# Side-chain swaps in a minibinder against an AraC family regulator

The target was a bacterial transcriptional regulator of the AraC family, or possibly one domain of it. Its site was largely helical, with some loop residues, and offered a mixture of nonpolar, polar and charged groups.

Target sequence: MSENVLLVKNMVCRRCLLAVENVLANASISYQQVIVGEIHLVQPLSAEQYVSVSSCLAAIGLELIDNRTSGLIEKIKQLVIKKVRKEVDDKEHKMNLSAYLSQNLYHEYTYLSSLFSSVEGRTIENYFIQQRIEKVKELLVYNEMTLSAIAFEMDYSSVAHLSNQFKQITGLTPSHFKKVGSAKRKLLDQL

Starting minibinder, 82 residues long: SDSDDYVRDLLQLLERKHDRAIREGDLGYARRVLRAMQTFRGFLRDIIQSGDGDGAERRFARFWHRQFSQAIRAARRALAAQ

Backbone model:
Amino acid sequence: MSENVLLVKNMVCRRCLLAVENVLANASISYQQVIVGEIHLVQPLSAEQYVSVSSCLAAIGLELIDNRTSGLIEKIKQLVIKKVRKEVDDKEHKMNLSAYLSQNLYHEYTYLSSLFSSVEGRTIENYFIQQRIEKVKELLVYNEMTLSAIAFEMDYSSVAHLSNQFKQITGLTPSHFKKVGSAKRKLLDQL
Amino acid sequence: SDSDDYVRDLLQLLERKHDRAIREGDLGYARRVLRAMQTFRGFLRDIIQSGDGDGAERRFARFWHRQFSQAIRAARRALAAQ
Repeated sequence: MSENVLLVKNMVCRRCLLAVENVLANASISYQQVIVGEIHLVQPLSAEQYVSVSSCLAAIGLELIDNRTSGLIEKIKQLVIKKVRKEVDDKEHKMNLSAYLSQNLYHEYTYLSSLFSSVEGRTIENYFIQQRIEKVKELLVYNEMTLSAIAFEMDYSSVAHLSNQFKQITGLTPSHFKKVGSAKRKLLDQL
Repeated sequence: SDSDDYVRDLLQLLERKHDRAIREGDLGYARRVLRAMQTFRGFLRDIIQSGDGDGAERRFARFWHRQFSQAIRAARRALAAQ
């Protein structure tokens, strides 16, 4: 974890971003940007600055999280990506997501889910779906599998289920997305 | 959406390449970048006209067609000023 990034629990709305920026400005703390769940600083806080910022954030319902907790968020993300990409053994491949995470991280899923949501502003399940769609994009670009084969490989109930979820996430059908990607690469190769 | 990000990154890259080419006096490359913008806008027009997409896909293509049109006009003005 970067020493210049603070993770903030419950900072999941845009109104929170302005409030955090005001806290930092009032404390005369230089920052690069404030985004959902994260403060990107120019330099690390002193111990006195940390206590002050933590206290001010607590007054508006926000909480800085420690490096151990931020490490757990990163581990959740890494494990989800591994499972989506089938870089796990056969037993783990067949486990549902909640059991897989609980077993690997030694925490109850309800705890992991609550923590992840409070920091990331999205559920672990939505993160899983997003990562699965990322893999679908990769498979579409390689153009070695039919859409039906991709749906089967990625555990969709049907091509229609895949196509609907893909369009919901990306804004385009798989067919149009593939065409956009091909057009972009062809253009850049010609420059 | 993910598709919006994909196209936004492309447009920003082309704009940066064009701006750099103008600053460095490489007008040949600047014209090639302009042609690339025009080509991708044509592709977006094809999506609008295909009839295969739904309203959301046509709105996506129309929005980005407009954005590329604005960038193309700016690129033409920059080249004309040379």

All structures and binding outcomes described here were computed from models of the complex, and none was measured. In the starting model, the binder's first helix ran from target K137 and T170 to K184 and L188. Its second helix lay along the target's C-terminal stretch, from K179 to L191, and its third met K167, L172, T173 and H176. Each candidate carried one swap and was compared with the baseline, the best design up to that point.

Candidate 1. The swap D52H replaced a binder loop aspartate that only grazed target H176. With this swap made, recognition of the target was predicted to continue essentially unaltered. H52 found no steady partner, and the aspartate had probably contributed too little to be missed. The starting design remained the baseline.

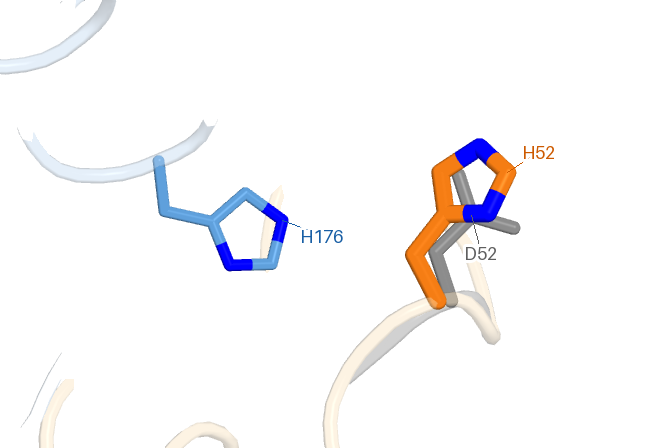
D52H is shown beside target H176, with the old side chain in gray, the new one in orange and the target in blue. Only one of the repeated predictions is pictured each time, with dashes for its possible hydrogen bonds; the description keeps to bonds found in a majority of the models.

Candidate 2. Y6W enlarged a ring in the binder's first helix that rested against target V180, G181 and K184. When it was applied, modeled binding persisted at about the same strength. W6 touched V180 and K184 but not G181, and binder D2 stopped packing against target K137. The larger ring apparently offered no net advantage, and it was not kept.

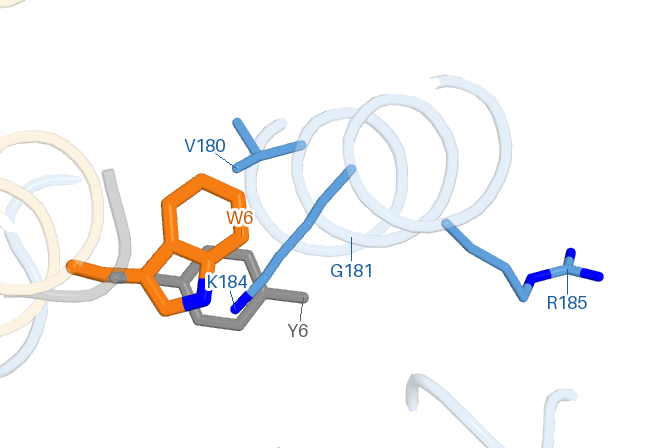
Y6W is shown with target V180, G181, K184 and R185.

Candidate 3. S1A removed the hydroxyl from the binder's first residue, which lay against target T170 and hydrogen-bonded to its backbone. Relative to the baseline, the swap seemed to leave predicted complex formation unaffected. A1 only brushed T170 and G171, and binder R32 lost its hydrogen bond to the backbone of target L191. Both bonds involved chain ends, where mobility may have limited their value. S1 was retained.

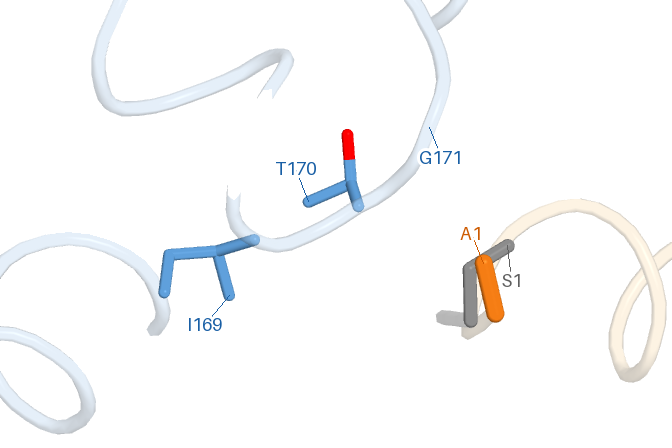
S1A is shown near target I169, T170 and G171.

Candidate 4. D2Q neutralized a first-helix aspartate that touched target K137 and T170, forming a salt bridge with K137 but also lying near the negative charge of E134. With glutamine in place, recognition was expected to stay much the same. Q2 hydrogen-bonded to K137, so relief from repulsion may have offset the lost salt bridge and packing. The baseline did not change.

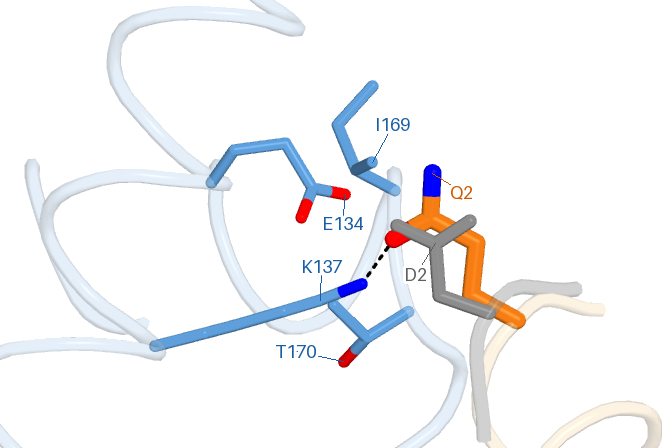
D2Q is shown among target E134, K137, I169 and T170.

Candidate 5. F60M put a flexible side chain in place of a third-helix ring that sat against target L172. When it was applied, predicted binding weakened. The binder could not be placed on the target with confidence, so no contacts could be assigned to M60. Loss of the ring's broad surface was a possible cause, but there was no reliable structure to support it. The swap was dropped.

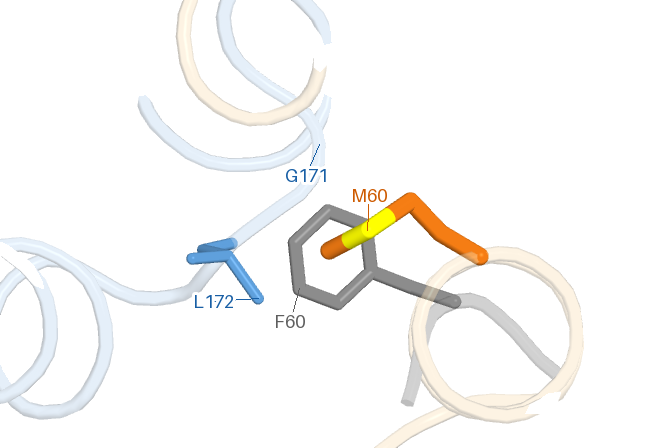
F60M is shown with target G171 and L172.

Candidate 6. D52S placed a small, neutral residue at the binder loop position that skimmed target H176. Compared with the baseline, it appeared neither to favor nor to disfavor the modeled complex. S52 made the same marginal contact, suggesting that the charge at this position mattered little. D52 stayed.

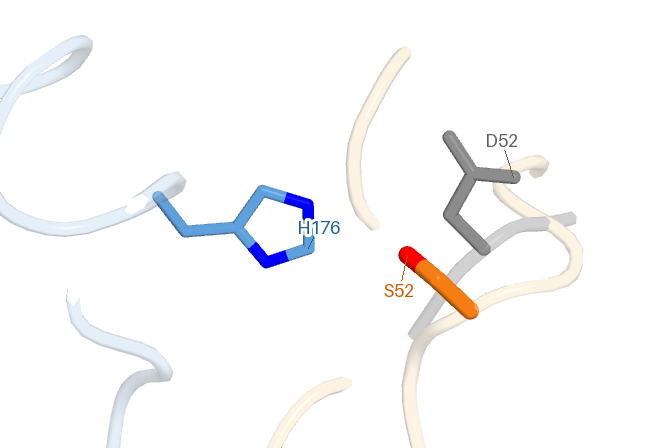
D52S is shown beside target H176.

Candidate 7. L10F introduced a ring into the first helix, where leucine had touched target K184 and L188. With this swap made, recognition was predicted to improve. F10 kept both partners and also reached L187, while binder F40 gained a contact with target V180. The larger side chain probably filled more of the nonpolar surface formed by the two leucines and the lysine's hydrocarbon stem. This candidate became the baseline.

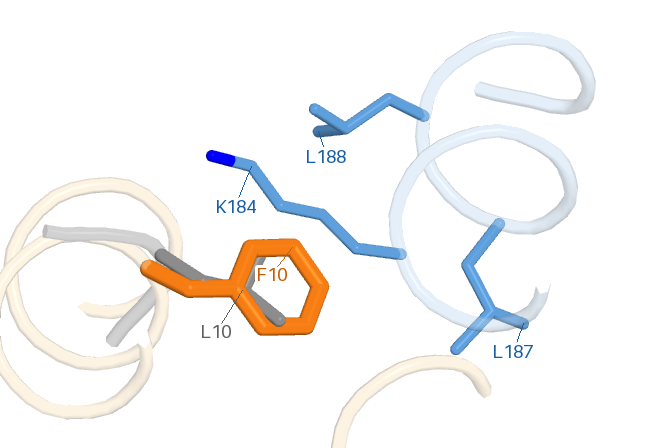
L10F is shown with target K184, L187 and L188.

Candidate 8. Y6K exchanged the binder ring lying on target V180, G181 and K184 for a flexible, positively charged chain. When it was applied, computed binding held roughly steady. K6 leaned on target F177 instead, and binder F40 lost its contact with V180. Lysine's long stem may have supplied enough alternative packing to make a ring unnecessary. The baseline kept Y6.

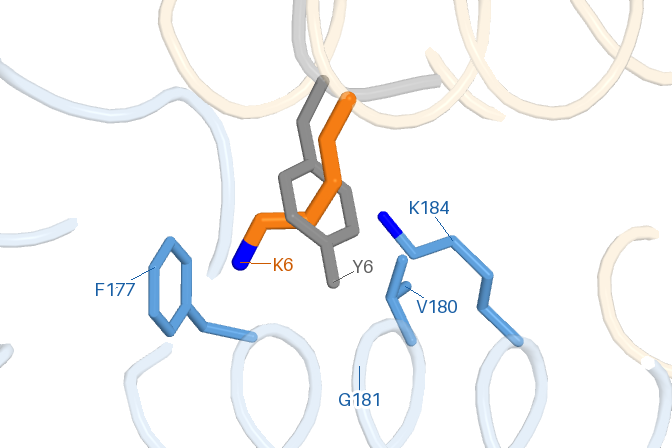
Y6K is shown with target F177, V180, G181 and K184.

Candidate 9. F60M again replaced the ring resting on target L172, now in a binder carrying F10. Relative to this baseline, it seemed to leave predicted complex formation unaffected. M60 maintained the contact with L172. Better packing around F10 may have made the interface more tolerant of a swap that had been costly in the starting design. F60 was retained.

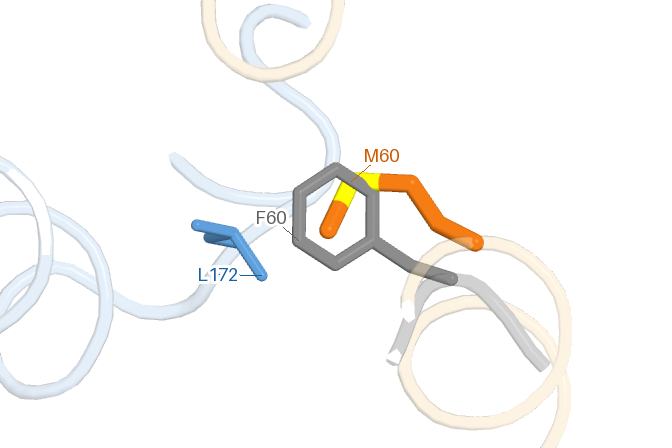
F60M is shown beside target L172.

Candidate 10. D52H was also repeated with F10 present, where the loop aspartate still made only glancing contact with target H176. With histidine in place, recognition was expected to continue much as before. H52 again lacked a lasting partner, consistent with a peripheral role for this position. The swap was not carried forward.

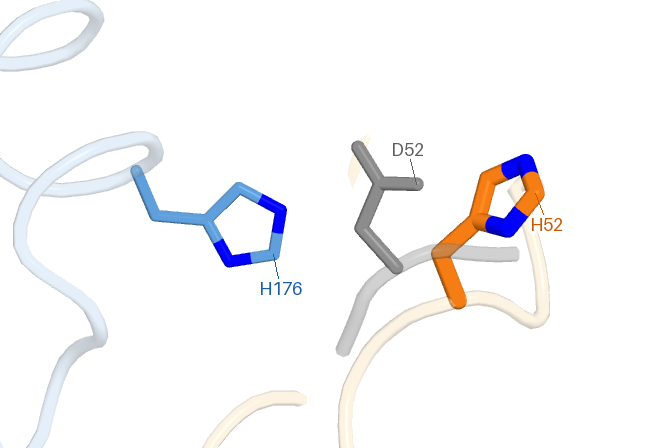
D52H is shown with target H176.

Candidate 11. D2Q was next made in the F10 baseline, whose D2 touched target T170 and formed a salt bridge with K137 close to E134. When it was applied, predicted binding strengthened. Q2 hydrogen-bonded to K137, plausibly preserving a polar link while removing the repulsion from E134. The same bond had formed in candidate 4, however, so the contacts did not explain why a benefit appeared only now. D2Q joined L10F in the baseline.

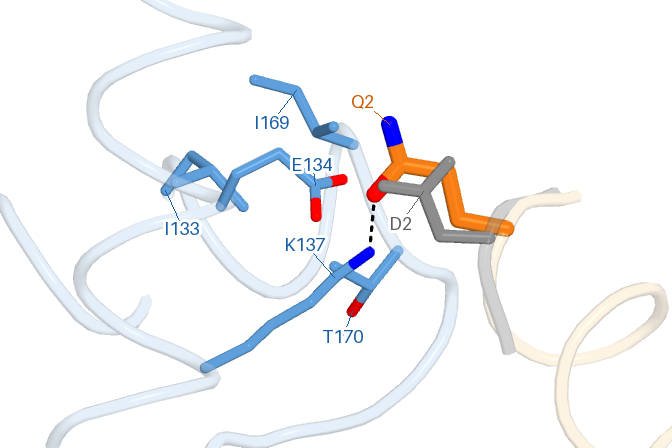
D2Q is shown among target I133, E134, K137, I169 and T170.

Candidate 12. Y6F removed the hydroxyl from a binder tyrosine that by now touched target F177, V180, G181 and K184. Against the baseline, the swap appeared to make little difference to modeled complex formation. F6 kept all of those partners except F177. Like the tryptophan and lysine variants, it suggested that this position accepted several ways of covering the surface. Y6 stayed.

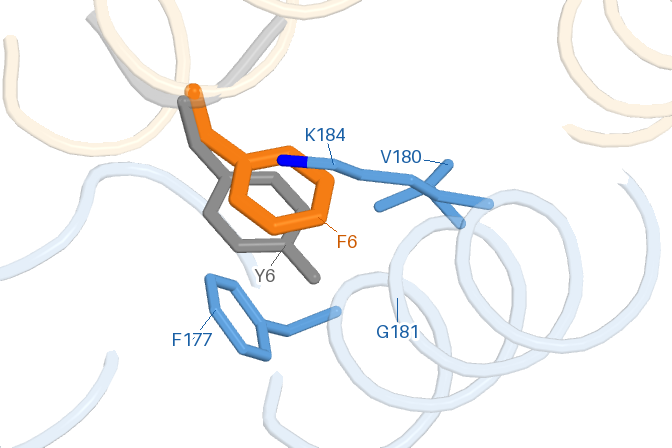
Y6F is shown with target F177, V180, G181 and K184.

Candidate 13. G53A added a methyl group to a binder loop residue that scarcely reached target H176. With this swap made, recognition was predicted to improve. A53 touched H176 just as lightly, so direct contact did not account for the gain. Alanine permits fewer backbone conformations than glycine and may have steadied the loop. G53A was carried forward with L10F and D2Q.

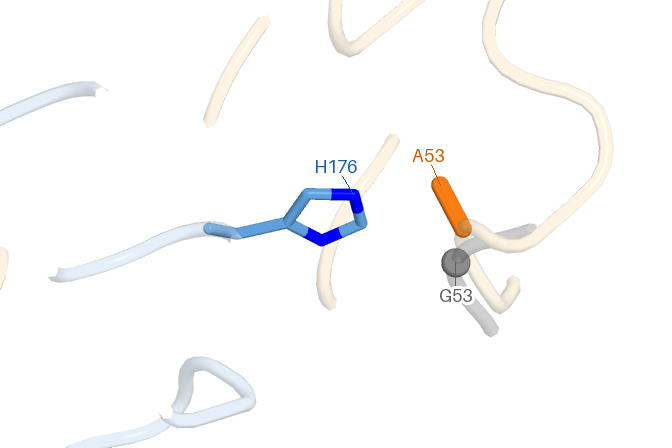
G53A is shown near target H176.

Candidate 14. F60I substituted a beta-branched side chain for the third-helix ring on target L172. When it was applied, computed binding weakened. I60 lay against target G171 instead of L172. Isoleucine probably lacked the reach of phenylalanine, which the longer methionine had been able to imitate in one of its two backgrounds. The baseline kept F60.

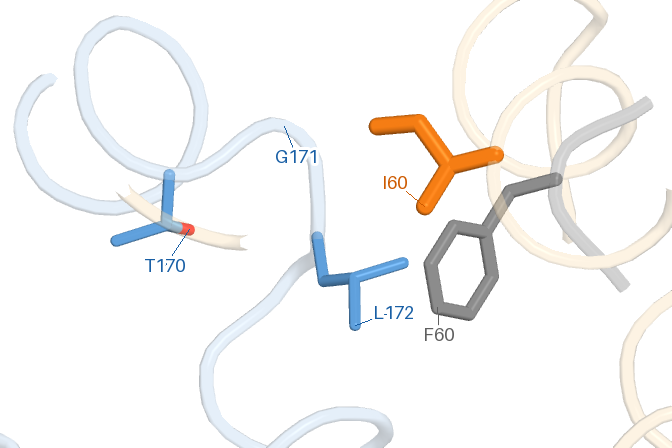
F60I is shown with target T170, G171 and L172.

Candidate 15. A53R put a long, charged side chain where the binder's loop alanine had grazed target H176. Relative to the baseline, it seemed to disfavor the predicted complex. R53 had no stable partner, and binder D52 lost a hydrogen bond that it made to H176 in the baseline. Binder Y6 left target F177, while F43 shifted from target A183 to V180. New hydrogen bonds, from binder S1 to the T170 backbone and from Q2 to E134, apparently did not compensate. Arginine may have disturbed a loop better suited to a small side chain, and A53 was retained.

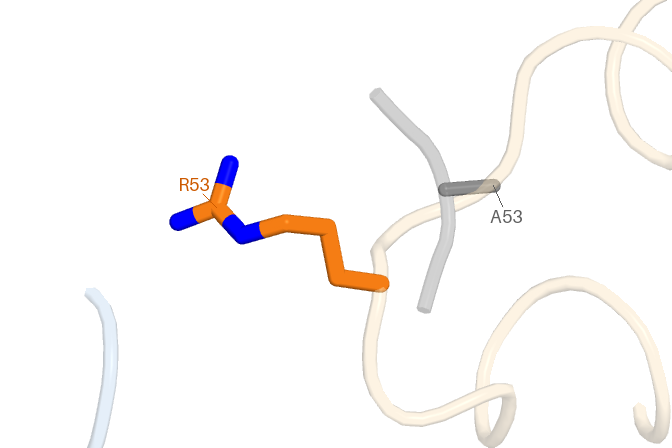
A53R is shown with the old binder laid onto the new pose and no target residue near enough to be drawn.

Candidate 16. F43V shortened a second-helix side chain that rested on target A183. With valine in place, recognition was predicted to improve. V43 packed against target K179 instead. A smaller nonpolar group may have let the helix settle more comfortably on the target, although the exchange of partners alone did not establish this. The swap was kept.

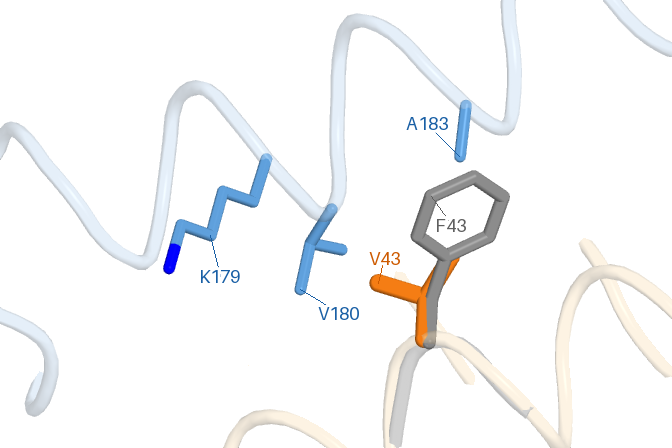
F43V is shown with target K179, V180 and A183.

The best design overall was candidate 16, which combined D2Q, L10F, F43V and G53A. Its predicted binding was far better than that of the start, and its interface was modeled with confidence.

Final sequence: SQSDDYVRDFLQLLERKHDRAIREGDLGYARRVLRAMQTFRGVLRDIIQSGDADGAERRFARFWHRQFSQAIRAARRALAAQ

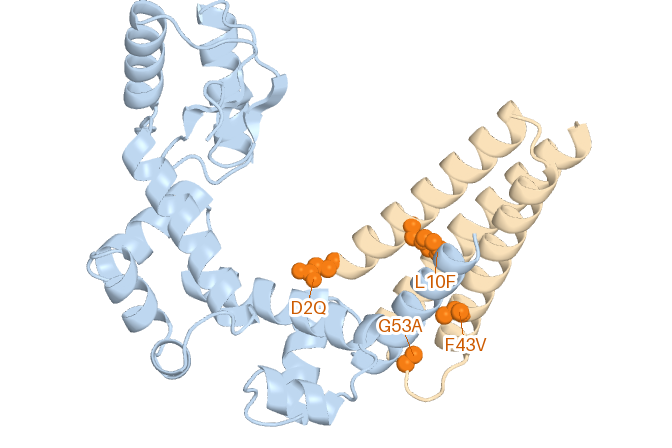
The whole final complex is shown with the target in pale blue, the binder in pale orange and the side chains that differ from the start as orange spheres.

The predictions favored a binder that covered the target's C-terminal stretch with nonpolar side chains of suitable size. Phenylalanine was preferred to leucine at binder position 10, against target K184, L187 and L188, whereas valine was preferred to phenylalanine at position 43, beside K179. Binder L13, Y29, A36, T39 and F40 completed this surface but were never varied. Position 6 also contributed packing, and tolerated all three rings tested as well as lysine. At position 60, phenylalanine was the most dependable partner for target L172.

Among the polar contacts, the predictions favored neutral glutamine at binder position 2 once F10 was present, and in the final model it hydrogen-bonded to target Q130 and K137. Binder D54 formed a salt bridge with target K167, and E57 hydrogen-bonded to T173 and H176, though neither acid was tested by a swap. Alanine was the preferred residue at loop position 53, while the swaps at positions 1 and 52 changed little. The models argued against arginine at 53, isoleucine at 60 and, in the starting background, methionine at 60. Because D2Q and F60M each fared differently in different baselines, these preferences were best read in the context of the whole interface.